# Learning an interface by mutation: a two-helix minibinder on a DUF4352 domain

The target is a DUF4352 domain-containing protein from Amycolatopsis sp. CA-230715, possibly just one domain of it.

Target sequence: MPLDVPLPTSTSSSAASPSQAAVDSGGSEKKVGKSVEVHNVSNSGVITLLSVVTTSKSKEDGDPPKSGEFVVCEVEVAGTKGEYPVNPLYLKVKLPDGKEVDSHDGNAFDAPAEPELTSGRDLKAGEKLTAKIAFDAKVVPGTKLVITDSSDDVAGEIPLA

Starting binder, 63 residues: LSSSEEEELEEAFRKFMEKFEKELLEELKNGASRRRRRARYREYKRAFKEYQAIRRARARARQ

Folding the sequences together gives this model.
């Protein structure tokens, strides 16, 4: 039997990213440009928040947001080691009361989020893409974009408001 | 031991989700109704969460 090595339970805890110190949290630096490193067993990537837009508008023939608002995040996803698997379910919005909303909740599929972040693309080291992901969630102070690894452990959080 | 098994499980899940996503995109291209698309996404999300639960349960059993 190969070695019985305890799984490194702290792998994703190294993704606490205080290196993005927002010393001006009351300033205009905000959420744009913040990055989260994601480390899986055999691959790694970096997700960077490029923009955040809220809207109540839907795609043509789409349903309005159930929460009253879509939040549309533009992200860059970059592979850094191995082949990093792009998947929108690694991102979710956490409200200040602890509720979590992913891009498959509510009417988020009807949000205007083109080009859409979809699964099925693996990024080799040095490869990257830019895409949008939407959530049916009303953004209030304390709302965060939560990024997880493939085991659903939190890799990092980026304030949205 | 378990490092190799986790890599195999991760690869199998990735291929399953990739195939599922490709099928979903084809249905969207062919004009699937919003209700059908939402139902397919719920199936996808359920499978995704089941996989993650298996991964977490195995990690706890090793502790």
């Amino acid at each position: 039997m190969p070695l019985d090595v305890p799984l490194p339970t702290s792998t994703s805890s190294s993704a606490a990213s205080p290196s993005q110190a927002a010393v001006d949290s009351g300033g205009s630096e905000k959420k744009v440009g913040k990055s989260v490193e994601v480390h899986n067993v055999s691959n790694s990537g970096v997700i960077t928040l490029l923009s955040v837009v809220t809207t109540s508008k839907s795609k043509e023939d789409g349903d309005p947001p159930k929460s009253g608002e879509f939040v549309v995040c533009e992200v860059e996803v970059a592979g850094t080691k191995g082949e990093y698997p792009v998947n929108p379910l690694y991102l979710k919005v956490k409200l200040p009361d602890g509720k979590e909303v992913d891009s498959h909740d509510g009417n988020a599929f009807d949000a205007p989020a083109e080009p859409e972040l979809t699964s099925g693309r693996d990024l080799k080291a040095g490869e990257k893409l830019t895409a949008k992901i939407a959530f049916d969630a009303k953004v209030v102070p304390g709302t965060k974009l939560v990024i997880t690894d493939s085991s659903d452990d939190v890799a990092g959080e980026i304030p949205l408001a | 031991l378990s490092s190799s098994e986790e890599e195999e499980l991760e690869e199998a899940f990735r291929k399953f989700m990739e195939k599922f996503e490709k099928e979903l995109l084809e249905e969207l291209k062919n004009g699937a109704s919003r209700r059908r698309r939402r139902a397919r996404y719920r199936e996808y999300k359920r499978a995704f969460k089941e996989y993650q639960a298996i991964r977490r349960a195995r990690a706890r059993a090793r502790q």

Both the structures and the verdicts here are computed: each mutant is judged by how good its interface looks in a predicted structure, and nothing has been measured in a laboratory.

The modelled site on the target is rich in acid. Asp61, Asp63, Asp102, Asp105, Asp110, Asp122, Asp152 and Asp153 all lie in or near it, mostly on loops. Between them is a less polar patch that includes Leu89, Tyr90 and Phe109. The binder is two helices joined by a short loop near its Gly31. In the starting model, helix 2 supplies most of the contacts: Arg34, Arg38, Lys45 and Arg56 pair with target acids, while Tyr41, Tyr44 and Phe48 cover the less polar patch. Helix 1 adds Arg14, Glu18 and Glu21. Each mutant below is compared with the template, meaning the best design so far.

## Glu18 to Lys

Glu18 sits on helix 1 of the binder. What does reversing its charge do?

Predicted binding is essentially unchanged, so the template keeps Glu18. The glutamate lies against the target's Gly120; the lysine stays there and adds a salt bridge to the target's Asp122. Elsewhere, the binder's Arg37 gains a salt bridge to the target's Glu116. The new charge pairing may add little because the template's Arg14 already pairs with Asp122.

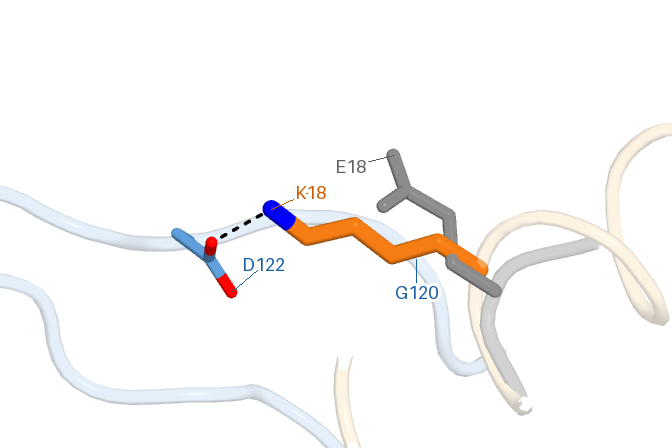
Close-up of Glu18 to Lys, with the old side chain gray, the new one orange, and target residues Gly120 and Asp122 blue. In every panel, a dashed line is a polar contact in that particular model; the text counts only contacts that most of the models share.

## Glu18 to Leu, Arg34 to His, Tyr41 to Ile

This mutant changes one residue on helix 1 and two on helix 2. How does it compare with the template?

It is disfavored by the calculation, and the template stands. There, Glu18 touches the target's Gly120, Arg34 hydrogen-bonds to the backbone of Asp61 and forms salt bridges with Asp63 and Asp110, and Tyr41 lies against His104 and Phe109. The mutant's modelled placement is too uncertain to read new contacts from. Histidine is smaller than arginine and mostly uncharged, so weaker pairing with the target's acids is a plausible cause, but the three mutations cannot be separated.

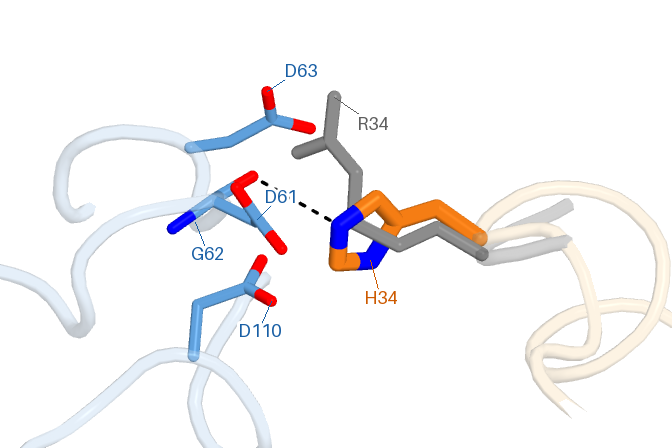
Close-up of Arg34 to His, with target residues Asp61, Gly62, Asp63 and Asp110.

## Gly31 to Arg

Gly31 belongs to the loop between the binder's helices. Can this position take a large, charged side chain?

Predicted binding is reduced, and Gly31 is kept. The glycine has no lasting contact with the target, and the arginine's position is not predicted reliably, so contacts do not explain the result. One possibility is that so bulky a residue disturbs the tight connection between the helices.

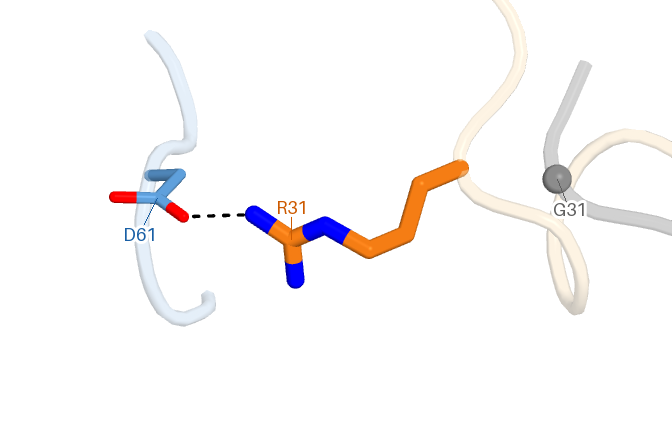
Close-up of Gly31 to Arg, with target residue Asp61.

## Glu10 to Asp, Glu21 to Leu, Arg37 to Val

Two mutations fall on helix 1 and one on helix 2; two of the three replace a charged side chain with a nonpolar one. What is the combined effect?

Predicted binding is improved, and all three mutations enter the template. Glu10 made only glancing contact with the target, and Asp10 makes none. Glu21 hydrogen-bonded to the target's Ser119, whereas Leu21 rests on Pro88. Arg37 had no lasting partner, but Val37 meets Phe109. The binder also shifts: Leu25 reaches Phe109 and the backbone of Glu18 hydrogen-bonds to Ser119, while Tyr44 loses its hydrogen bond to Ser119 and Lys45 leaves His104. Nonpolar side chains probably suit Pro88 and Phe109, though no single mutation can be credited.

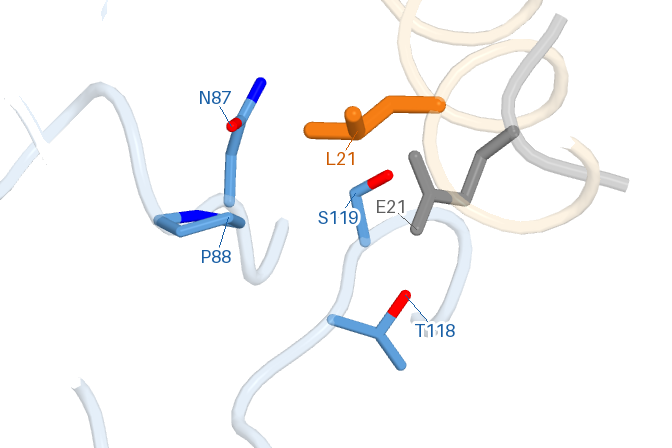
Close-up of Glu21 to Leu, with target residues Asn87, Pro88, Thr118 and Ser119.

## Glu18 to Lys, Tyr41 to Phe, Lys45 to Arg

Here the charge at 18 flips, Tyr41 loses its hydroxyl, and Lys45 is exchanged for another positive residue. Does the template tolerate all three?

The mutant is strongly disfavored by the calculation, so none is carried forward. In the template, Glu18 hydrogen-bonds to the target's Asn87 and Tyr90, although it also sits near the like-charged Asp122. Tyr41 hydrogen-bonds to the backbone of Ser103 and lies against His104 and Phe109. Lys45 touches Leu89 and forms salt bridges with Asp102 and Asp105. The mutant has no dependable placement, and simple charge matching does not account for so large a drop, since both new positive residues would face acids.

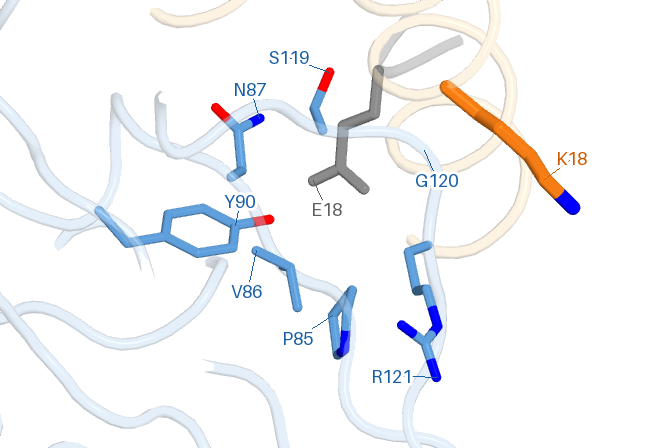
Close-up of Glu18 to Lys, the mutant laid onto the earlier design's pose, with target residues Pro85, Val86, Asn87, Tyr90, Ser119, Gly120 and Arg121.

## Tyr41 to Phe

What if Tyr41, on helix 2, loses its hydroxyl and nothing else changes?

This mutation is favored by the calculation, and Phe41 joins the template. The hydrogen bond to the backbone of the target's Ser103 disappears, but the ring still lies against His104 and Phe109 and now also meets Val5 and Pro6. The pose moves as well: the binder's Leu1 and Glu6 reach the target's Val41, while Glu18 lets go of Ser119 and is no longer close to Asp122. A less polar ring probably suits these largely nonpolar neighbors better.

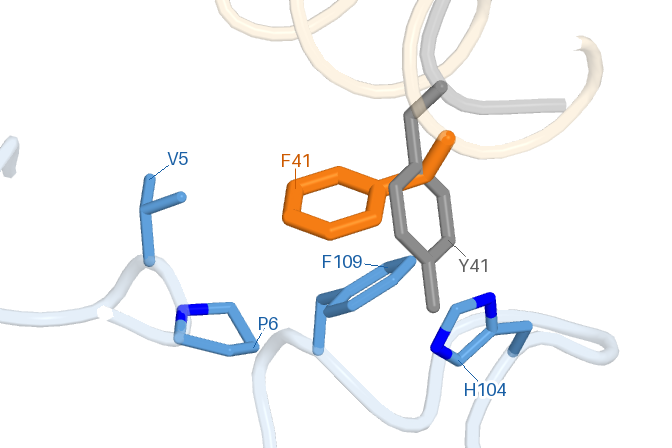
Close-up of Tyr41 to Phe, the old binder laid onto the new pose, with target residues Val5, Pro6, His104 and Phe109.

## Ala59 to Lys

Ala59 lies near the end of helix 2. Is there anything on the target for a long, positive side chain to find?

Predicted binding is improved, and Lys59 is carried forward. The alanine had no lasting contact; the lysine forms salt bridges with the target's Asp149 and Asp153. The binder's Leu28 loses its contact with Val5. Opposite charge is the likely reason for the gain.

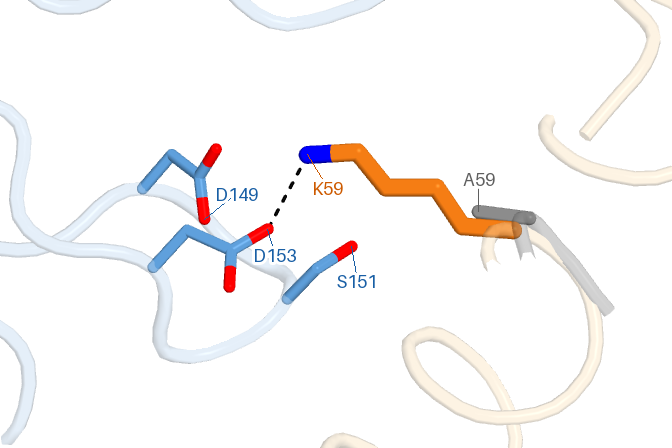
Close-up of Ala59 to Lys, with target residues Asp149, Ser151 and Asp153.

## Arg38 to His

Arg38 sits midway along the interface on helix 2. How much depends on its being an arginine?

By the calculation, very little: predicted binding is about the same, and the template retains Arg38. The arginine hydrogen-bonds to the target's Asn107, forms a salt bridge with Asp110 and touches Phe109. Histidine keeps only the Phe109 contact. Phe41 also loses touch with His104, but the binder's Arg42 gains a hydrogen bond to the backbone of Gly106, which may offset part of the loss.

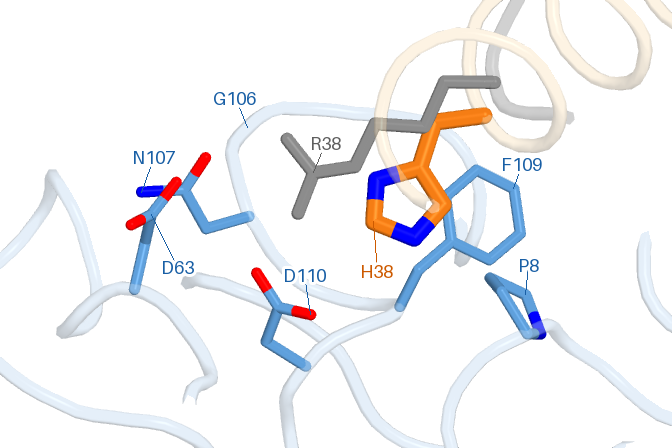
Close-up of Arg38 to His, with target residues Pro8, Asp63, Gly106, Asn107, Phe109 and Asp110.

## Lys22 to Arg, Leu25 to Val, Gln52 to Leu

Two conservative mutations on helix 1 come with a polar-to-nonpolar one on helix 2. What does the model make of them?

Predicted binding is greatly reduced, and the template is unaltered. Lys22 and Leu25 have no lasting target contacts in it, whereas Gln52 lies against the target's Asp152. No reliable placement emerges for the mutant. A nonpolar leucine beside a charged aspartate is a poor match, which may contribute, but the mutations were made together.

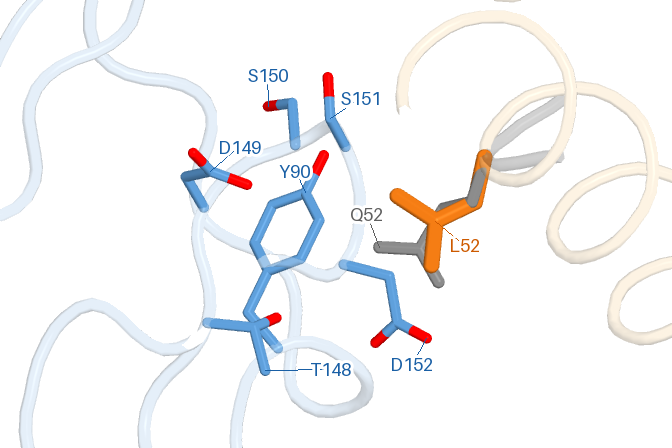
Close-up of Gln52 to Leu, the mutant laid onto the earlier design's pose, with target residues Tyr90, Thr148, Asp149, Ser150, Ser151 and Asp152.

## Glu6 to Asp, Arg56 to Lys

Each mutation preserves charge but alters size, one on each helix. Is the pair an advantage?

The pair is favored by the calculation, and both mutations are kept. Yet contacts are lost: Glu6 hydrogen-bonded to the target's Ser42 and to the backbone of Val41, and Asp6 touches nothing lastingly. Arg56 paired with Asp152 and Asp153 and lay against Ser151; Lys56 keeps only the Asp153 salt bridge. The contacts therefore do not explain the improvement, and neither mutation can claim it alone.

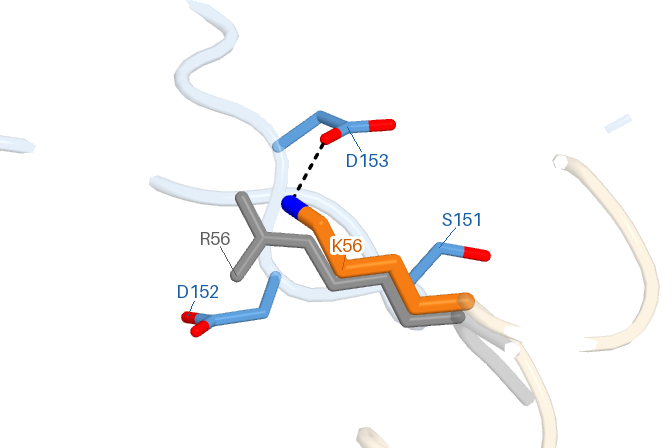
Close-up of Arg56 to Lys, with target residues Ser151, Asp152 and Asp153.

## Leu9 to Phe, Met17 to Ala, Tyr44 to Phe

Removing a hydroxyl from Tyr41 has already been tried. What about Tyr44, alongside two mutations on helix 1?

This time predicted binding falls sharply, and the template is retained. Its Tyr44 hydrogen-bonds to the target's Asn87 and covers Leu89, Met17 rests on Ser119 and Gly120, and Leu9 has no lasting contact. The mutant cannot be placed with confidence. Phenylalanine cannot make Tyr44's hydroxyl hydrogen bond, and alanine is much smaller than methionine; either loss could matter.

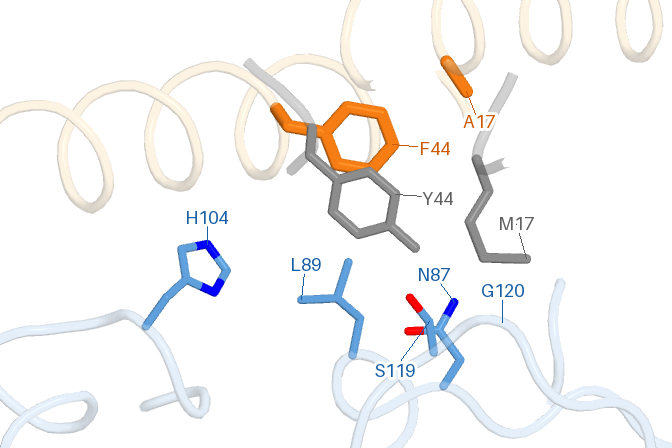
Close-up of Tyr44 to Phe and Met17 to Ala, with target residues Asn87, Leu89, His104, Ser119 and Gly120.

## Phe48 to Asp, Gln52 to Ala

Both positions lie on helix 2, one turn apart. What follows when an aromatic becomes an acid and a glutamine is cut back?

The mutant is heavily disfavored by the calculation, and neither mutation is adopted. Phe48 covers the target's Asn87, Leu89 and Tyr90, and Gln52 hydrogen-bonds to the backbone of Asp149 and lies against Asp152. Both sets of contacts vanish as the binder adopts a different pose. A negative charge is likely unwelcome on such an acidic target, though the share due to each mutation is unknown.

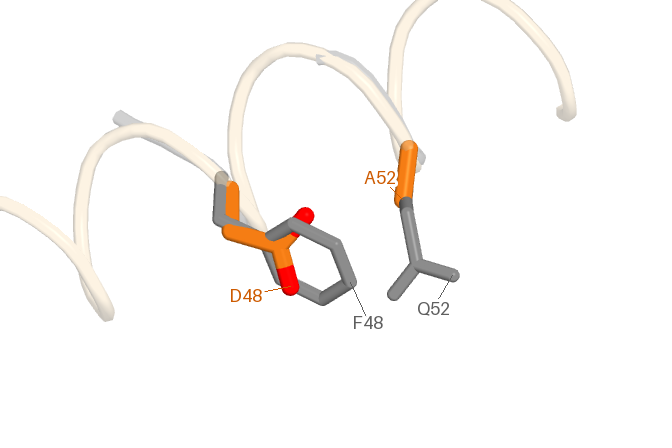
Close-up of Gln52 to Ala and Phe48 to Asp, the old binder laid onto the new pose, with no target residue close enough to be drawn.

## Leu24 to Tyr

Leu24 is on helix 1, without a lasting target contact. Does its identity matter?

It seems to: predicted binding is reduced, and Leu24 stays. The tyrosine finds no lasting target contact either. Elsewhere, Arg38 gains a salt bridge to the target's Asp63 and Arg55 loses a hydrogen bond to Ser151. These changes do not clearly explain the result; the larger, more polar side chain may simply fit the binder itself less well.

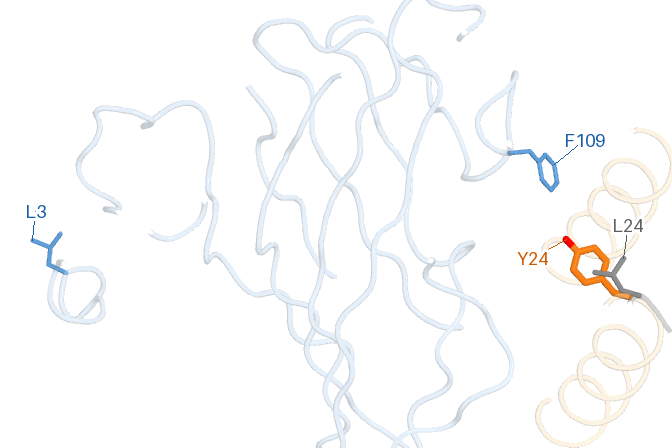
Close-up of Leu24 to Tyr, with target residues Leu3 and Phe109.

## Met17 to Ala, Arg38 to His, Phe48 to His

One of these mutations, Arg38 to His, has been seen alone. What happens in this company?

Predicted binding is much reduced, and the template does not change. It has Met17 against the target's Ser119 and Gly120, Arg38 bound to Asn107 and Asp110, and Phe48 over Asn87, Leu89 and Tyr90. The mutant's placement is unreliable. Because Arg38 to His was neutral alone in an earlier template, suspicion falls on the other two, perhaps on exchanging phenylalanine for the more polar histidine.

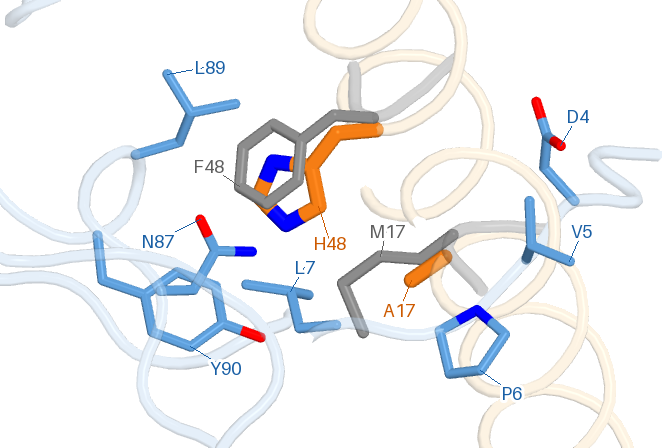
Close-up of Phe48 to His and Met17 to Ala, with target residues Asp4, Val5, Pro6, Leu7, Asn87, Leu89 and Tyr90.

## Lys45 to Asp, Gln52 to Val

Lys45 changes sign while Gln52, two turns further along helix 2, becomes nonpolar. How does the mutant fare?

The calculation disfavors it by a wide margin, and the template remains. There, Lys45 forms salt bridges with the target's Asp102 and Asp105 and touches Leu89, while Gln52 hydrogen-bonds to the backbone of Asp149. The mutant has no trustworthy pose. An aspartate at 45 would probably repel the acids that lysine attracts, but losing Gln52 may count too.

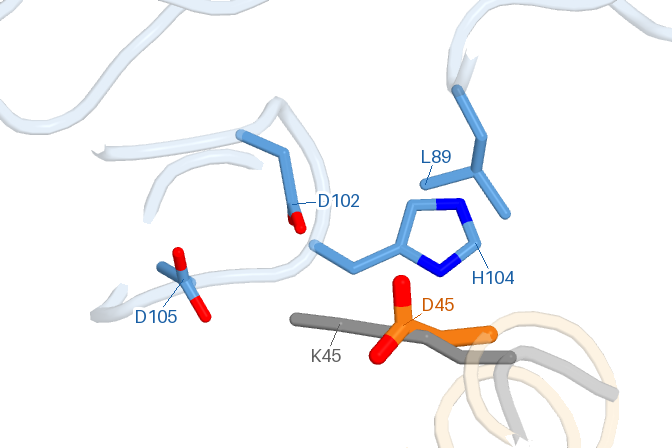
Close-up of Lys45 to Asp, the mutant laid onto the earlier design's pose, with target residues Leu89, Asp102, His104 and Asp105.

## Glu18 to Lys, Phe48 to His

Glu18 no longer has a lasting target contact in the current template. Can it become lysine while Phe48 becomes histidine?

Predicted binding is again greatly reduced, and both mutations are dropped. Phe48 covers the target's Asn87, Leu89 and Tyr90, and the mutant gives no dependable view of what replaces that contact. Glu18 to Lys was neutral alone in the starting design, so the loss of the nonpolar ring is the likelier cause, though not a proven one.

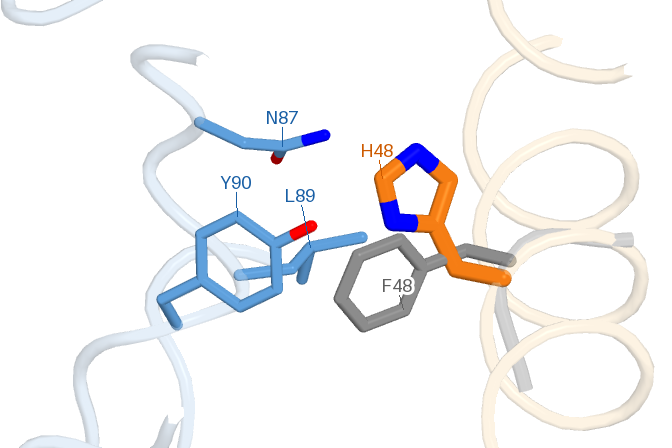
Close-up of Phe48 to His, the mutant laid onto the earlier design's pose, with target residues Asn87, Leu89 and Tyr90.

## The best design

The overall best is the template formed by Glu6 to Asp and Arg56 to Lys. It also carries Glu10 to Asp, Glu21 to Leu, Arg37 to Val, Tyr41 to Phe and Ala59 to Lys, and its predicted binding is far better than the starting design's.

Best design: LSSSEDEELDEAFRKFMEKFLKELLEELKNGASRRRVRARFREYKRAFKEYQAIRKARKRARQ

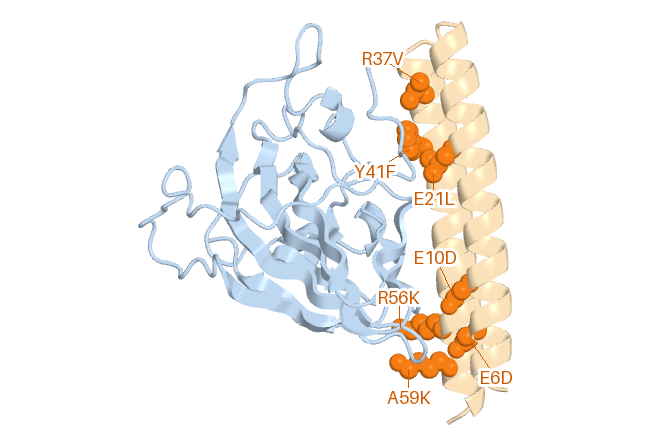
The whole final complex, with the target pale blue, the binder pale orange, and the side chains that differ from the start shown as orange spheres.

## What this target wants from a binder

The predictions favor a helix 2 that alternates nonpolar cover with positive charge. At position 48 they favor phenylalanine over the target's Leu89 and Tyr90: aspartate and histidine both did badly, though always with other mutations. Position 41 wants an aromatic ring, and phenylalanine beat tyrosine in a direct test. Position 44 appears to want tyrosine, which can also bond to Asn87, but its one replacement came in a group.

Positive side chains suit the acidic rim. Lys59 has the clearest support, having been tested alone. Lys45 faces Asp102 and Asp105, and both arginine and aspartate there belonged to failing groups. Arg34 looks useful on similar, shared evidence. Arg38 seems less critical, since histidine alone changed little. Arg14 pairs with Asp122 but was never varied.

Gln52 is best left polar: leucine, alanine and valine all appeared in mutants that fared far worse, never alone. On helix 1, Met17 looks worth keeping, and nonpolar residues at 21 and, across on helix 2, at 37 came with a gain. The predictions advise against acids at 45 and 48, a bulky residue at Gly31, and tyrosine at Leu24. Lastly, contact counting has limits: the step to Asp6 and Lys56 lost contacts and was still favored.